The site on the HTH-type transcriptional regulator AdhR posed a problem of mixed chemistry. Its largely helical surface combined leucine, methionine and aromatic side chains with glutamates and arginines, so a binder had to cover nonpolar ground without stranding charges away from water.

Target sequence: MTIKEVSERFDLSADTLRYYERIGLIPRVPRNKSGVRDYDEESCQWVQLIKCMRKAGVQIEALIEYVALYRQGDDTVDARRDILAEQRNRLIERMEDMQAALERLNGKIERYDQGLMRSSSGQ

The starting design was a 68-residue minibinder with two helices joined by a loop: SEEEELERLLREFEAFFNSEFDELEKEAKKNGLKGLLPFLEAMRRDFQEVMRELYEEIRERFRRRRSH

The two are predicted to dock like this:
Amino acid sequence: MTIKEVSERFDLSADTLRYYERIGLIPRVPRNKSGVRDYDEESCQWVQLIKCMRKAGVQIEALIEYVALYRQGDDTVDARRDILAEQRNRLIERMEDMQAALERLNGKIERYDQGLMRSSSGQ
Amino acid sequence: SEEEELERLLREFEAFFNSEFDELEKEAKKNGLKGLLPFLEAMRRDFQEVMRELYEEIRERFRRRRSH
Repeated sequence: MTIKEVSERFDLSADTLRYYERIGLIPRVPRNKSGVRDYDEESCQWVQLIKCMRKAGVQIEALIEYVALYRQGDDTVDARRDILAEQRNRLIERMEDMQAALERLNGKIERYDQGLMRSSSGQ
Repeated sequence: SEEEELERLLREFEAFFNSEFDELEKEAKKNGLKGLLPFLEAMRRDFQEVMRELYEEIRERFRRRRSH
């Protein structure tokens, strides 16, 4: 696949895809006879991995650092796990914030159903 | 309780993460991706250890409270 096709398929800019390759987040993408990037199945699966991790709420900067440590070898296991623990804690905080917001919204819906929802401000 | 709700959220997140990695590993194995599959296995192992350590800390805190 061309970089344009990958960009459209995964909804990532071509500049972002080139950046991911440059910093080593994805392995070097093969080139065809004309010297143009030709994303093979492995390259596309690395892009899919990045999209899955971002969907899970993992910050891209954390993923960059994690992959860099992984490529350094097995003596980085503790550092890699610290990164994941920090991302886990960040996600827990966001989940708690979302629950609090949902509880506030549900309170407003109850007042509206009772015909009492006339407040101009929500807390 | 607040601790029971936190544990429930963590279990849901863990299930989500495992489901995403099950699909990624299945596709990588199907396509014979020798570079990606070891990375996925290492990252899953790291995640599992991070979650195991958290659960152990929560259980230890709960045990201490009961011993009072």

All structures, and all judgments of whether binding rose, fell or held, were computed rather than measured. A script made each design by substituting binder residues in the baseline, the best design up to that point, and only an improvement replaced that baseline.

The first design carried N31→Q, near the end of helix 1, where the asparagine had hydrogen-bonded to target E41. In this model, the substitution appeared to leave binding about the same. Glutamine still lay against target E41 but made no hydrogen bond, which suggested that the bond was worth little.

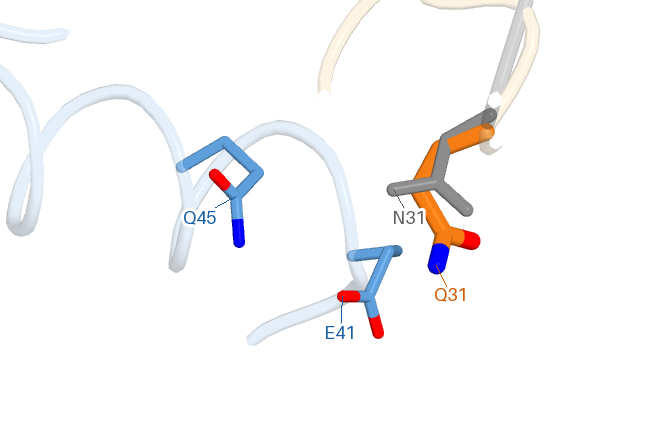
N31→Q beside target E41 and Q45, with the old side chain gray, the new one orange and target residues blue. Each close-up shows one of several predicted models, with close polar atoms joined by dashes; the discussion ignores those that don't recur across predictions.

In R8→K + L36→R + L40→G, the arginine had no lasting partner, while on helix 2 L36 had rested on target Q45 and W46, and L40 on target L49. With these substitutions in the binder, predicted affinity fell sharply. The binder shifted, R36 found no stable contact and G40 only grazed target L49. Losing the leucines' nonpolar bulk was the likely cause.

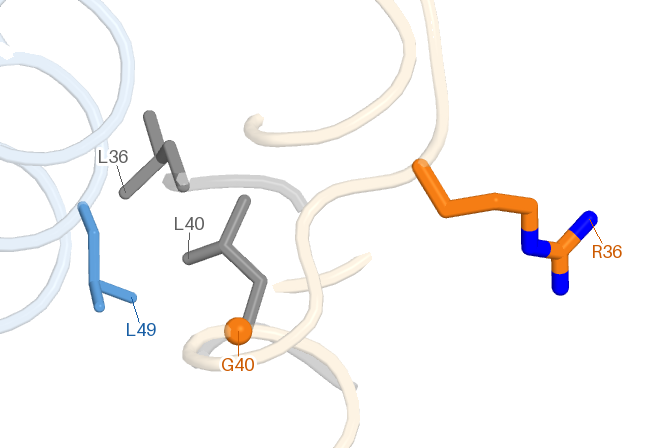
L36→R + L40→G near target L49, with the old binder overlaid on the new pose.

E5→N + F39→D + R45→K changed two residues that had only brushed target Q99 and R81, along with F39 on helix 2, which had nestled among target W46, L49, Y66, V67 and Y70. Once these were in the sequence, expected affinity was far lower, and the binder could not be placed reliably. A carboxylate in that hydrophobic pocket seemed the likeliest problem, though it was not tested alone.

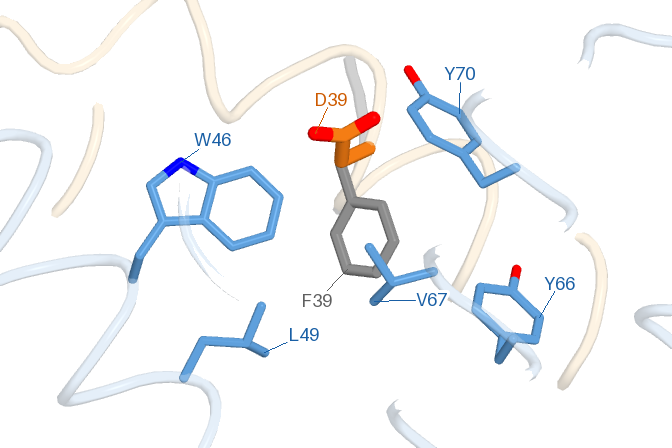
F39→D overlaid on the earlier pose, among target W46, L49, Y66, V67 and Y70.

Next came F13→L + L40→R + L54→I. F13 on helix 1 had touched target L91, while on helix 2 L40 had met target L49, and L54 target R88 and I92. In the model, the combination left the binder much worse at binding, with no dependable placement. Burying an arginine beside target L49 may have been costly, but the other substitutions could also have contributed.

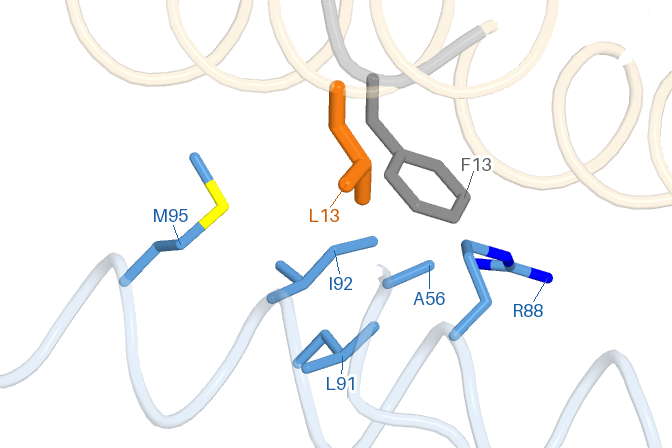
F13→L with target A56, R88, L91, I92 and M95.

F13→Y, made alone, added a hydroxyl to the ring that lay on target L91. When it went into the binder, predicted affinity rose, and this design became the baseline. Tyrosine kept the old contact, also met target A56 and hydrogen-bonded to its backbone. The hydroxyl probably helped by satisfying a backbone polar group without sacrificing ring packing. Binder E20 also gained a salt bridge to target K55.

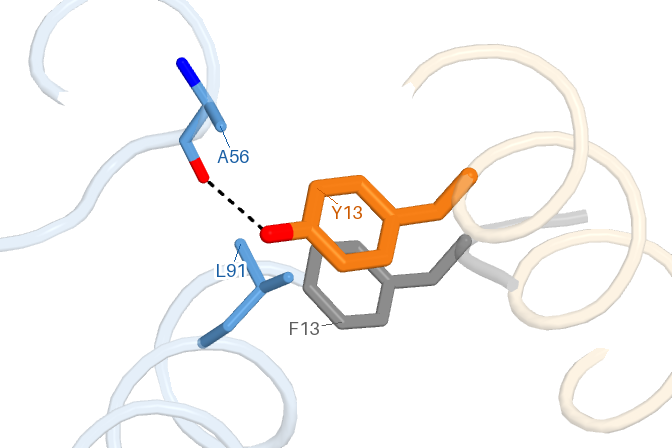
F13→Y beside target A56 and L91.

E20→D + L40→R + V50→L involved both helices. E20 had contacted target C52 and K55, L40 had touched target L49, and V50 had sat among target R81, L84, A85 and R88. Once these were in place, computed affinity was far lower and no convincing complex emerged. As in the earlier L40→R design, buried charge was a plausible cause, though the shorter acid or the larger leucine may also have fitted poorly.

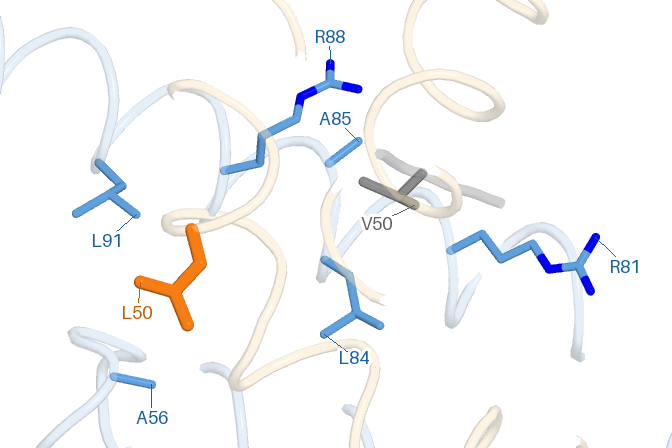
V50→L overlaid on the earlier pose, with target R81, L84, A85 and R88.

In L9→V + E20→A + A42→S, L9 on helix 1 had leaned on target M95, E20 had paired with target K55, and A42 on helix 2 had faced target Y70. The model suggested that this set left the binder worse at binding. V9 and S42 kept their predecessors' contacts, and serine added a hydrogen bond to target R80, but A20 lost the salt bridge and scarcely reached target C52. The new bond apparently did not offset the costs.

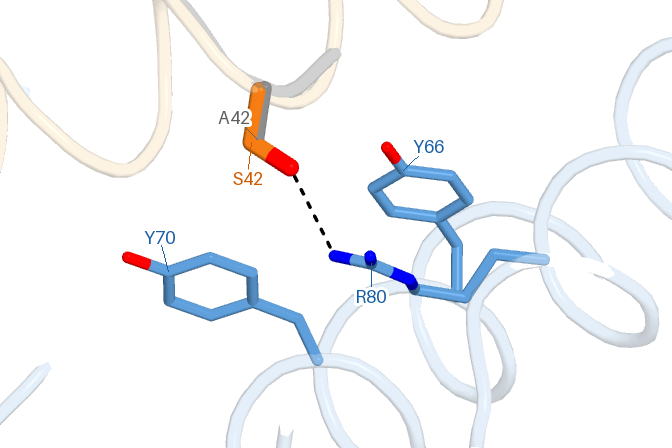
A42→S with target Y66, Y70 and R80.

L6→F + F39→H + A42→G altered a helix 1 leucine that had skimmed target M95, the phenylalanine in the pocket by target W46, and the alanine against target Y70. Putting them into the binder made predicted affinity fall steeply and left its position uncertain. Histidine, being smaller and more polar, probably suited the pocket less well, and glycine may have loosened helix 2.

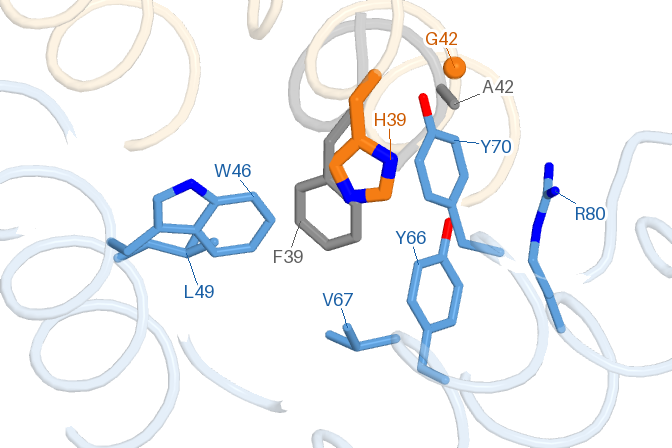
F39→H + A42→G overlaid on the earlier pose, with target W46, L49, Y66, V67, Y70 and R80.

V50→Y replaced the helix 2 valine lying among target R81, L84, A85 and R88. With tyrosine there, expected affinity was much lower. The ring kept only target L84 and R88 from that group, and the backbone hydrogen bond with target R88 disappeared. Helix 1 also lost contacts, although binder R61 gained a salt bridge to target E96. The ring was probably too large to sit where valine had.

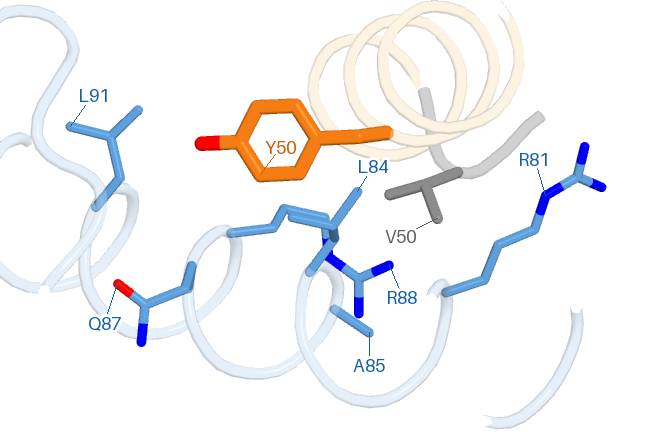
V50→Y with target R81, L84, A85, Q87, R88 and L91.

F21→Y added a hydroxyl to the helix 1 ring resting on target M53. In this model, it appeared to leave the binder far worse at binding. Y21 still touched target M53, and binder F17 reached target A56, but binder E20 lost its salt bridge and binder M51 parted from target R88. Unlike at position 13, the hydroxyl found no partner on the target, so its burial may have gone uncompensated.

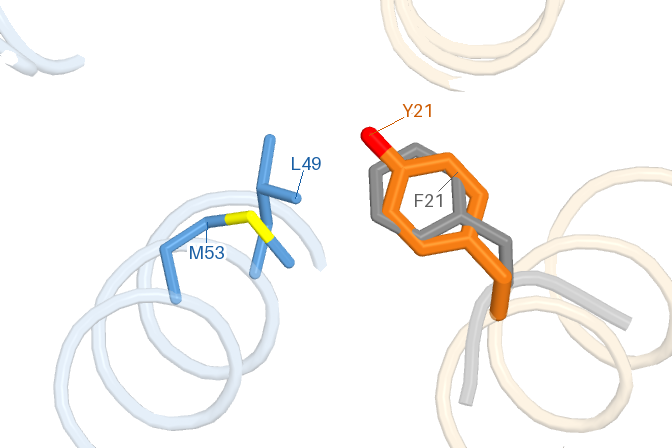
F21→Y beside target L49 and M53.

In E2→K + L9→T + L33→F, E2 at the start of helix 1 had no regular partner, L9 had touched target M95, and L33 in the loop had met target E42 and Q45. When these entered the binder, predicted affinity rose, and all three joined Y13 in the baseline. K2 formed a salt bridge with target E103, T9 stayed on target M95, and F33 extended to target E41. Binder G35 and L36 gained backbone hydrogen bonds to target E42, while binder N31 let go of target E41. Either the charge pairing or a better-seated loop could have explained the gain.

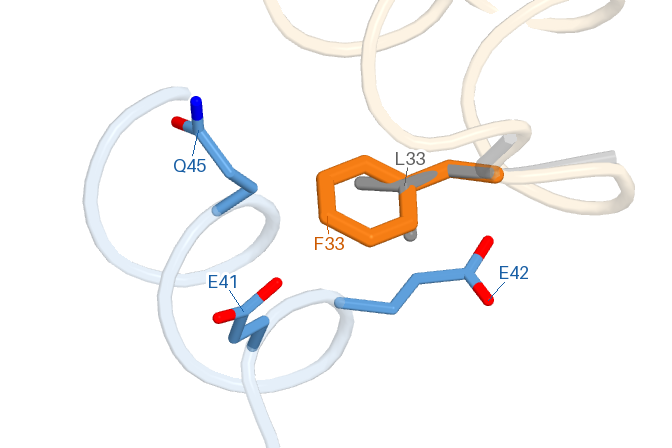
L33→F with target E41, E42 and Q45.

A42→W put an indole in place of the methyl group facing target Y70. Once it was in the sequence, computed affinity was far lower, and no reliable bound arrangement was found. Serine had fitted here with the complex intact, so tryptophan probably exceeded the available room.

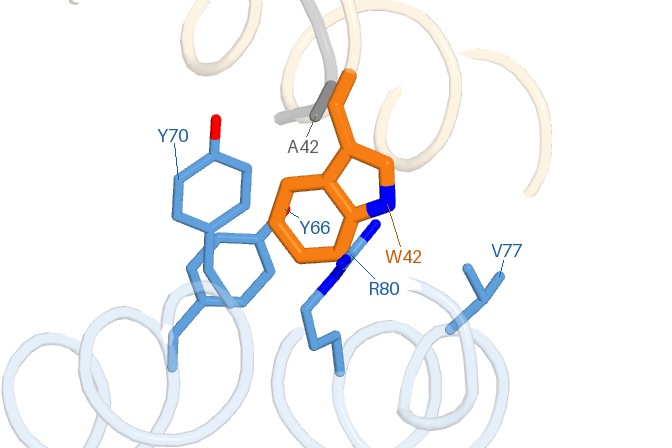
A42→W overlaid on the earlier pose, with target Y66, Y70, V77 and R80.

E20→Y + E27→T + V50→T changed the helix 1 glutamates lying against target C52 and Q45, and the valine beside target L84 and A85. As modelled, the binder came out much worse at binding and had no well-defined position. Threonine has nearly valine's shape, so its polarity may have been unwelcome at position 50, but the helix 1 substitutions could not be ruled out.

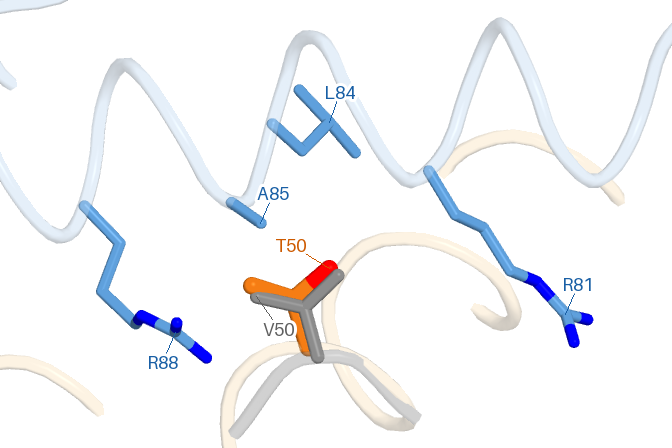
V50→T overlaid on the earlier pose, with target R81, L84, A85 and R88.

E27→Q + E49→V + E56→A removed three negative charges. E27 had touched target Q45, while on helix 2 E49 had touched target R81 and E56 had no persistent contact. With these in the binder, predicted affinity roughly held, and the baseline stayed. Q27 only brushed target Q45, and V49 still lay on target R81. None of these glutamates had formed a salt bridge with the target, which may have made them dispensable.

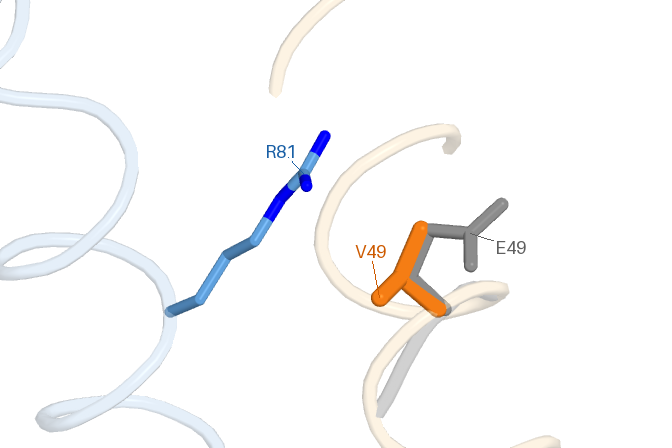
E49→V beside target R81.

In K2→L + E5→K + F33→Y, K2 had paired with target E103, E5 had hydrogen-bonded to target Q99, and F33 had covered target E41, E42 and Q45. Once the substitutions were made, expected affinity was lower. Y33 kept the ring's contacts, but L2 and K5 had no stable partners, and binder G35 lost its bond to target E42. The missing polar links were a reasonable explanation.

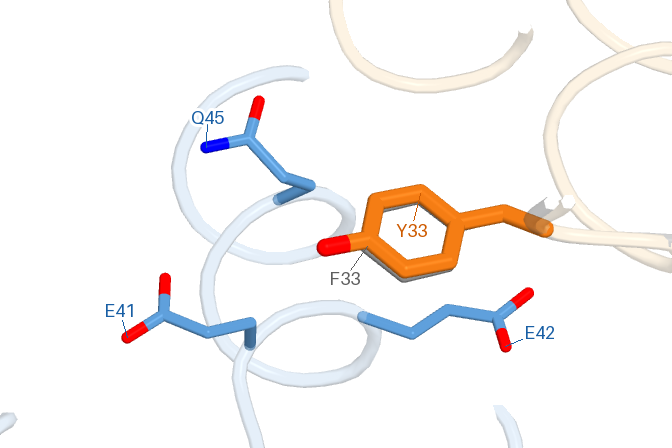
F33→Y with target E41, E42 and Q45.

L36→F enlarged a residue early in helix 2 that had contacted target E42, Q45 and W46. In this model, it appeared to leave the binder worse at binding. The ring kept those contacts and reached target L49, as did binder M43, but binder F21 lost target L49 and binder L24 lost target C52. The extra bulk may have won its place at the expense of helix 1.

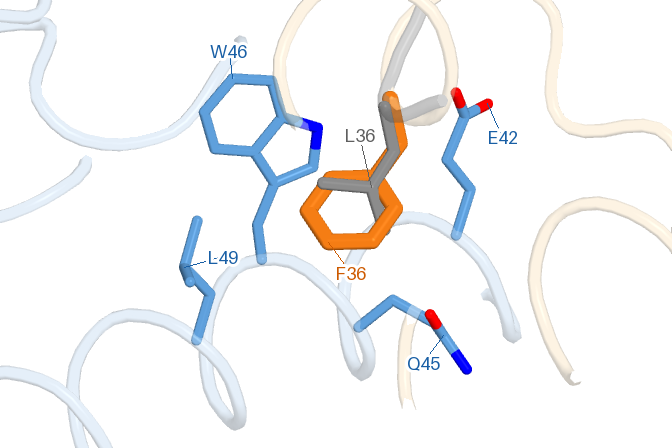
L36→F with target E42, Q45, W46 and L49.

K29→R exchanged basic residues at a helix 1 position that had made no sustained contact with the target. When arginine went in, predicted affinity held about level, and the baseline kept lysine. R29 was equally unengaged, so the interface presumably felt little difference.

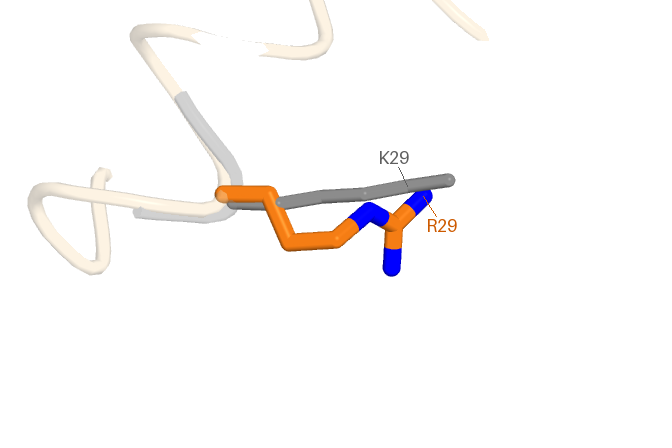
K29→R, with no target residue near enough to be drawn.

F33→I + R45→K + D46→A spanned the loop and helix 2. F33 had covered target E41, E42 and Q45, and R45 had grazed target R81. D46 had hydrogen-bonded to target Y66 and formed salt bridges with target R80 and R81. With all three in the sequence, computed affinity was far lower. I33 kept the ring's partners, but K45 had none and A46 only skimmed target Y66 and L84. Loss of the aspartate's network was probably the main cost, although some contacts elsewhere also went.

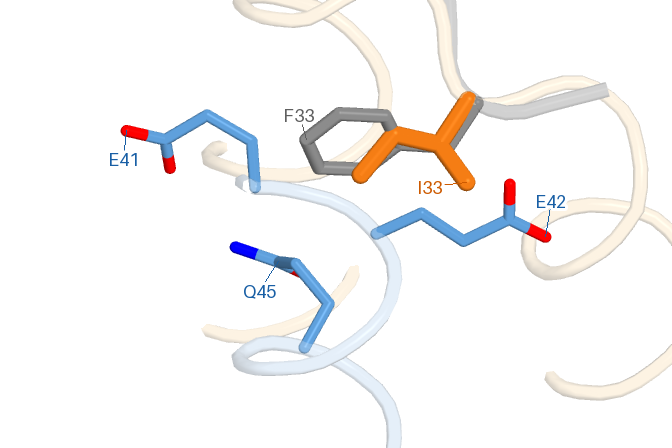
F33→I with target E41, E42 and Q45.

D46→Y changed only the aspartate that linked target Y66, R80 and R81. In the model, it left the binder much worse at binding, without a trustworthy placement. Like alanine, tyrosine offered the arginines no negative charge, which likely mattered, and its bulk may have added crowding.

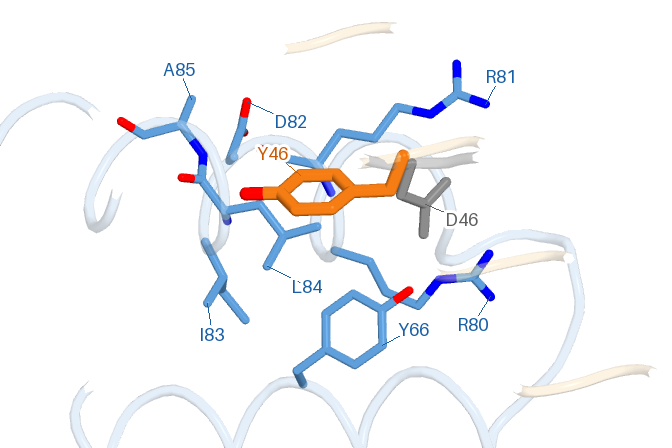
D46→Y overlaid on the earlier pose, with target Y66, R80, R81 and L84.

The best design overall carried E2→K + L9→T + F13→Y + L33→F. It was predicted to bind better than the starting design, and its interface was modelled with confidence.

Final sequence: SKEEELERTLREYEAFFNSEFDELEKEAKKNGFKGLLPFLEAMRRDFQEVMRELYEEIRERFRRRRSH

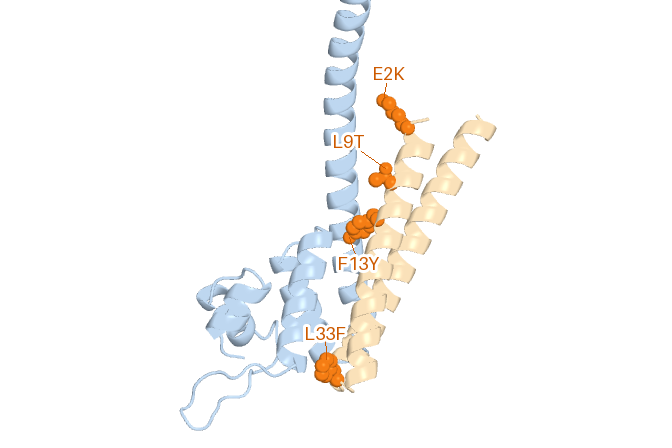
The whole final complex, with the target pale blue, the binder pale orange and side chains that differ from the start as orange spheres.

Taken together, the predictions favored a closely fitted nonpolar core with polar groups where the target offered partners. On binder helix 2, that meant leucines at 36 and 40, phenylalanine at 39 in the pocket by target W46 and Y70, a small alanine at 42, a compact valine at 50, and aspartate at 46 facing target Y66, R80 and R81. The evidence for positions 39 and 40 came only from combined substitutions. On helix 1, they favored tyrosine at 13, within reach of the backbone of target A56, but phenylalanine at 21 against target M53. Lysine at 2 near target E103 and phenylalanine at 33 in the loop were favored as part of a set with threonine at 9.

The predictions tolerated the changes to binder Q27, R29, Q31, V49 and A56. They weighed against charges or unpartnered hydroxyls in the core, larger rings at binder positions 36, 42 and 50, and removal of the acid at 46.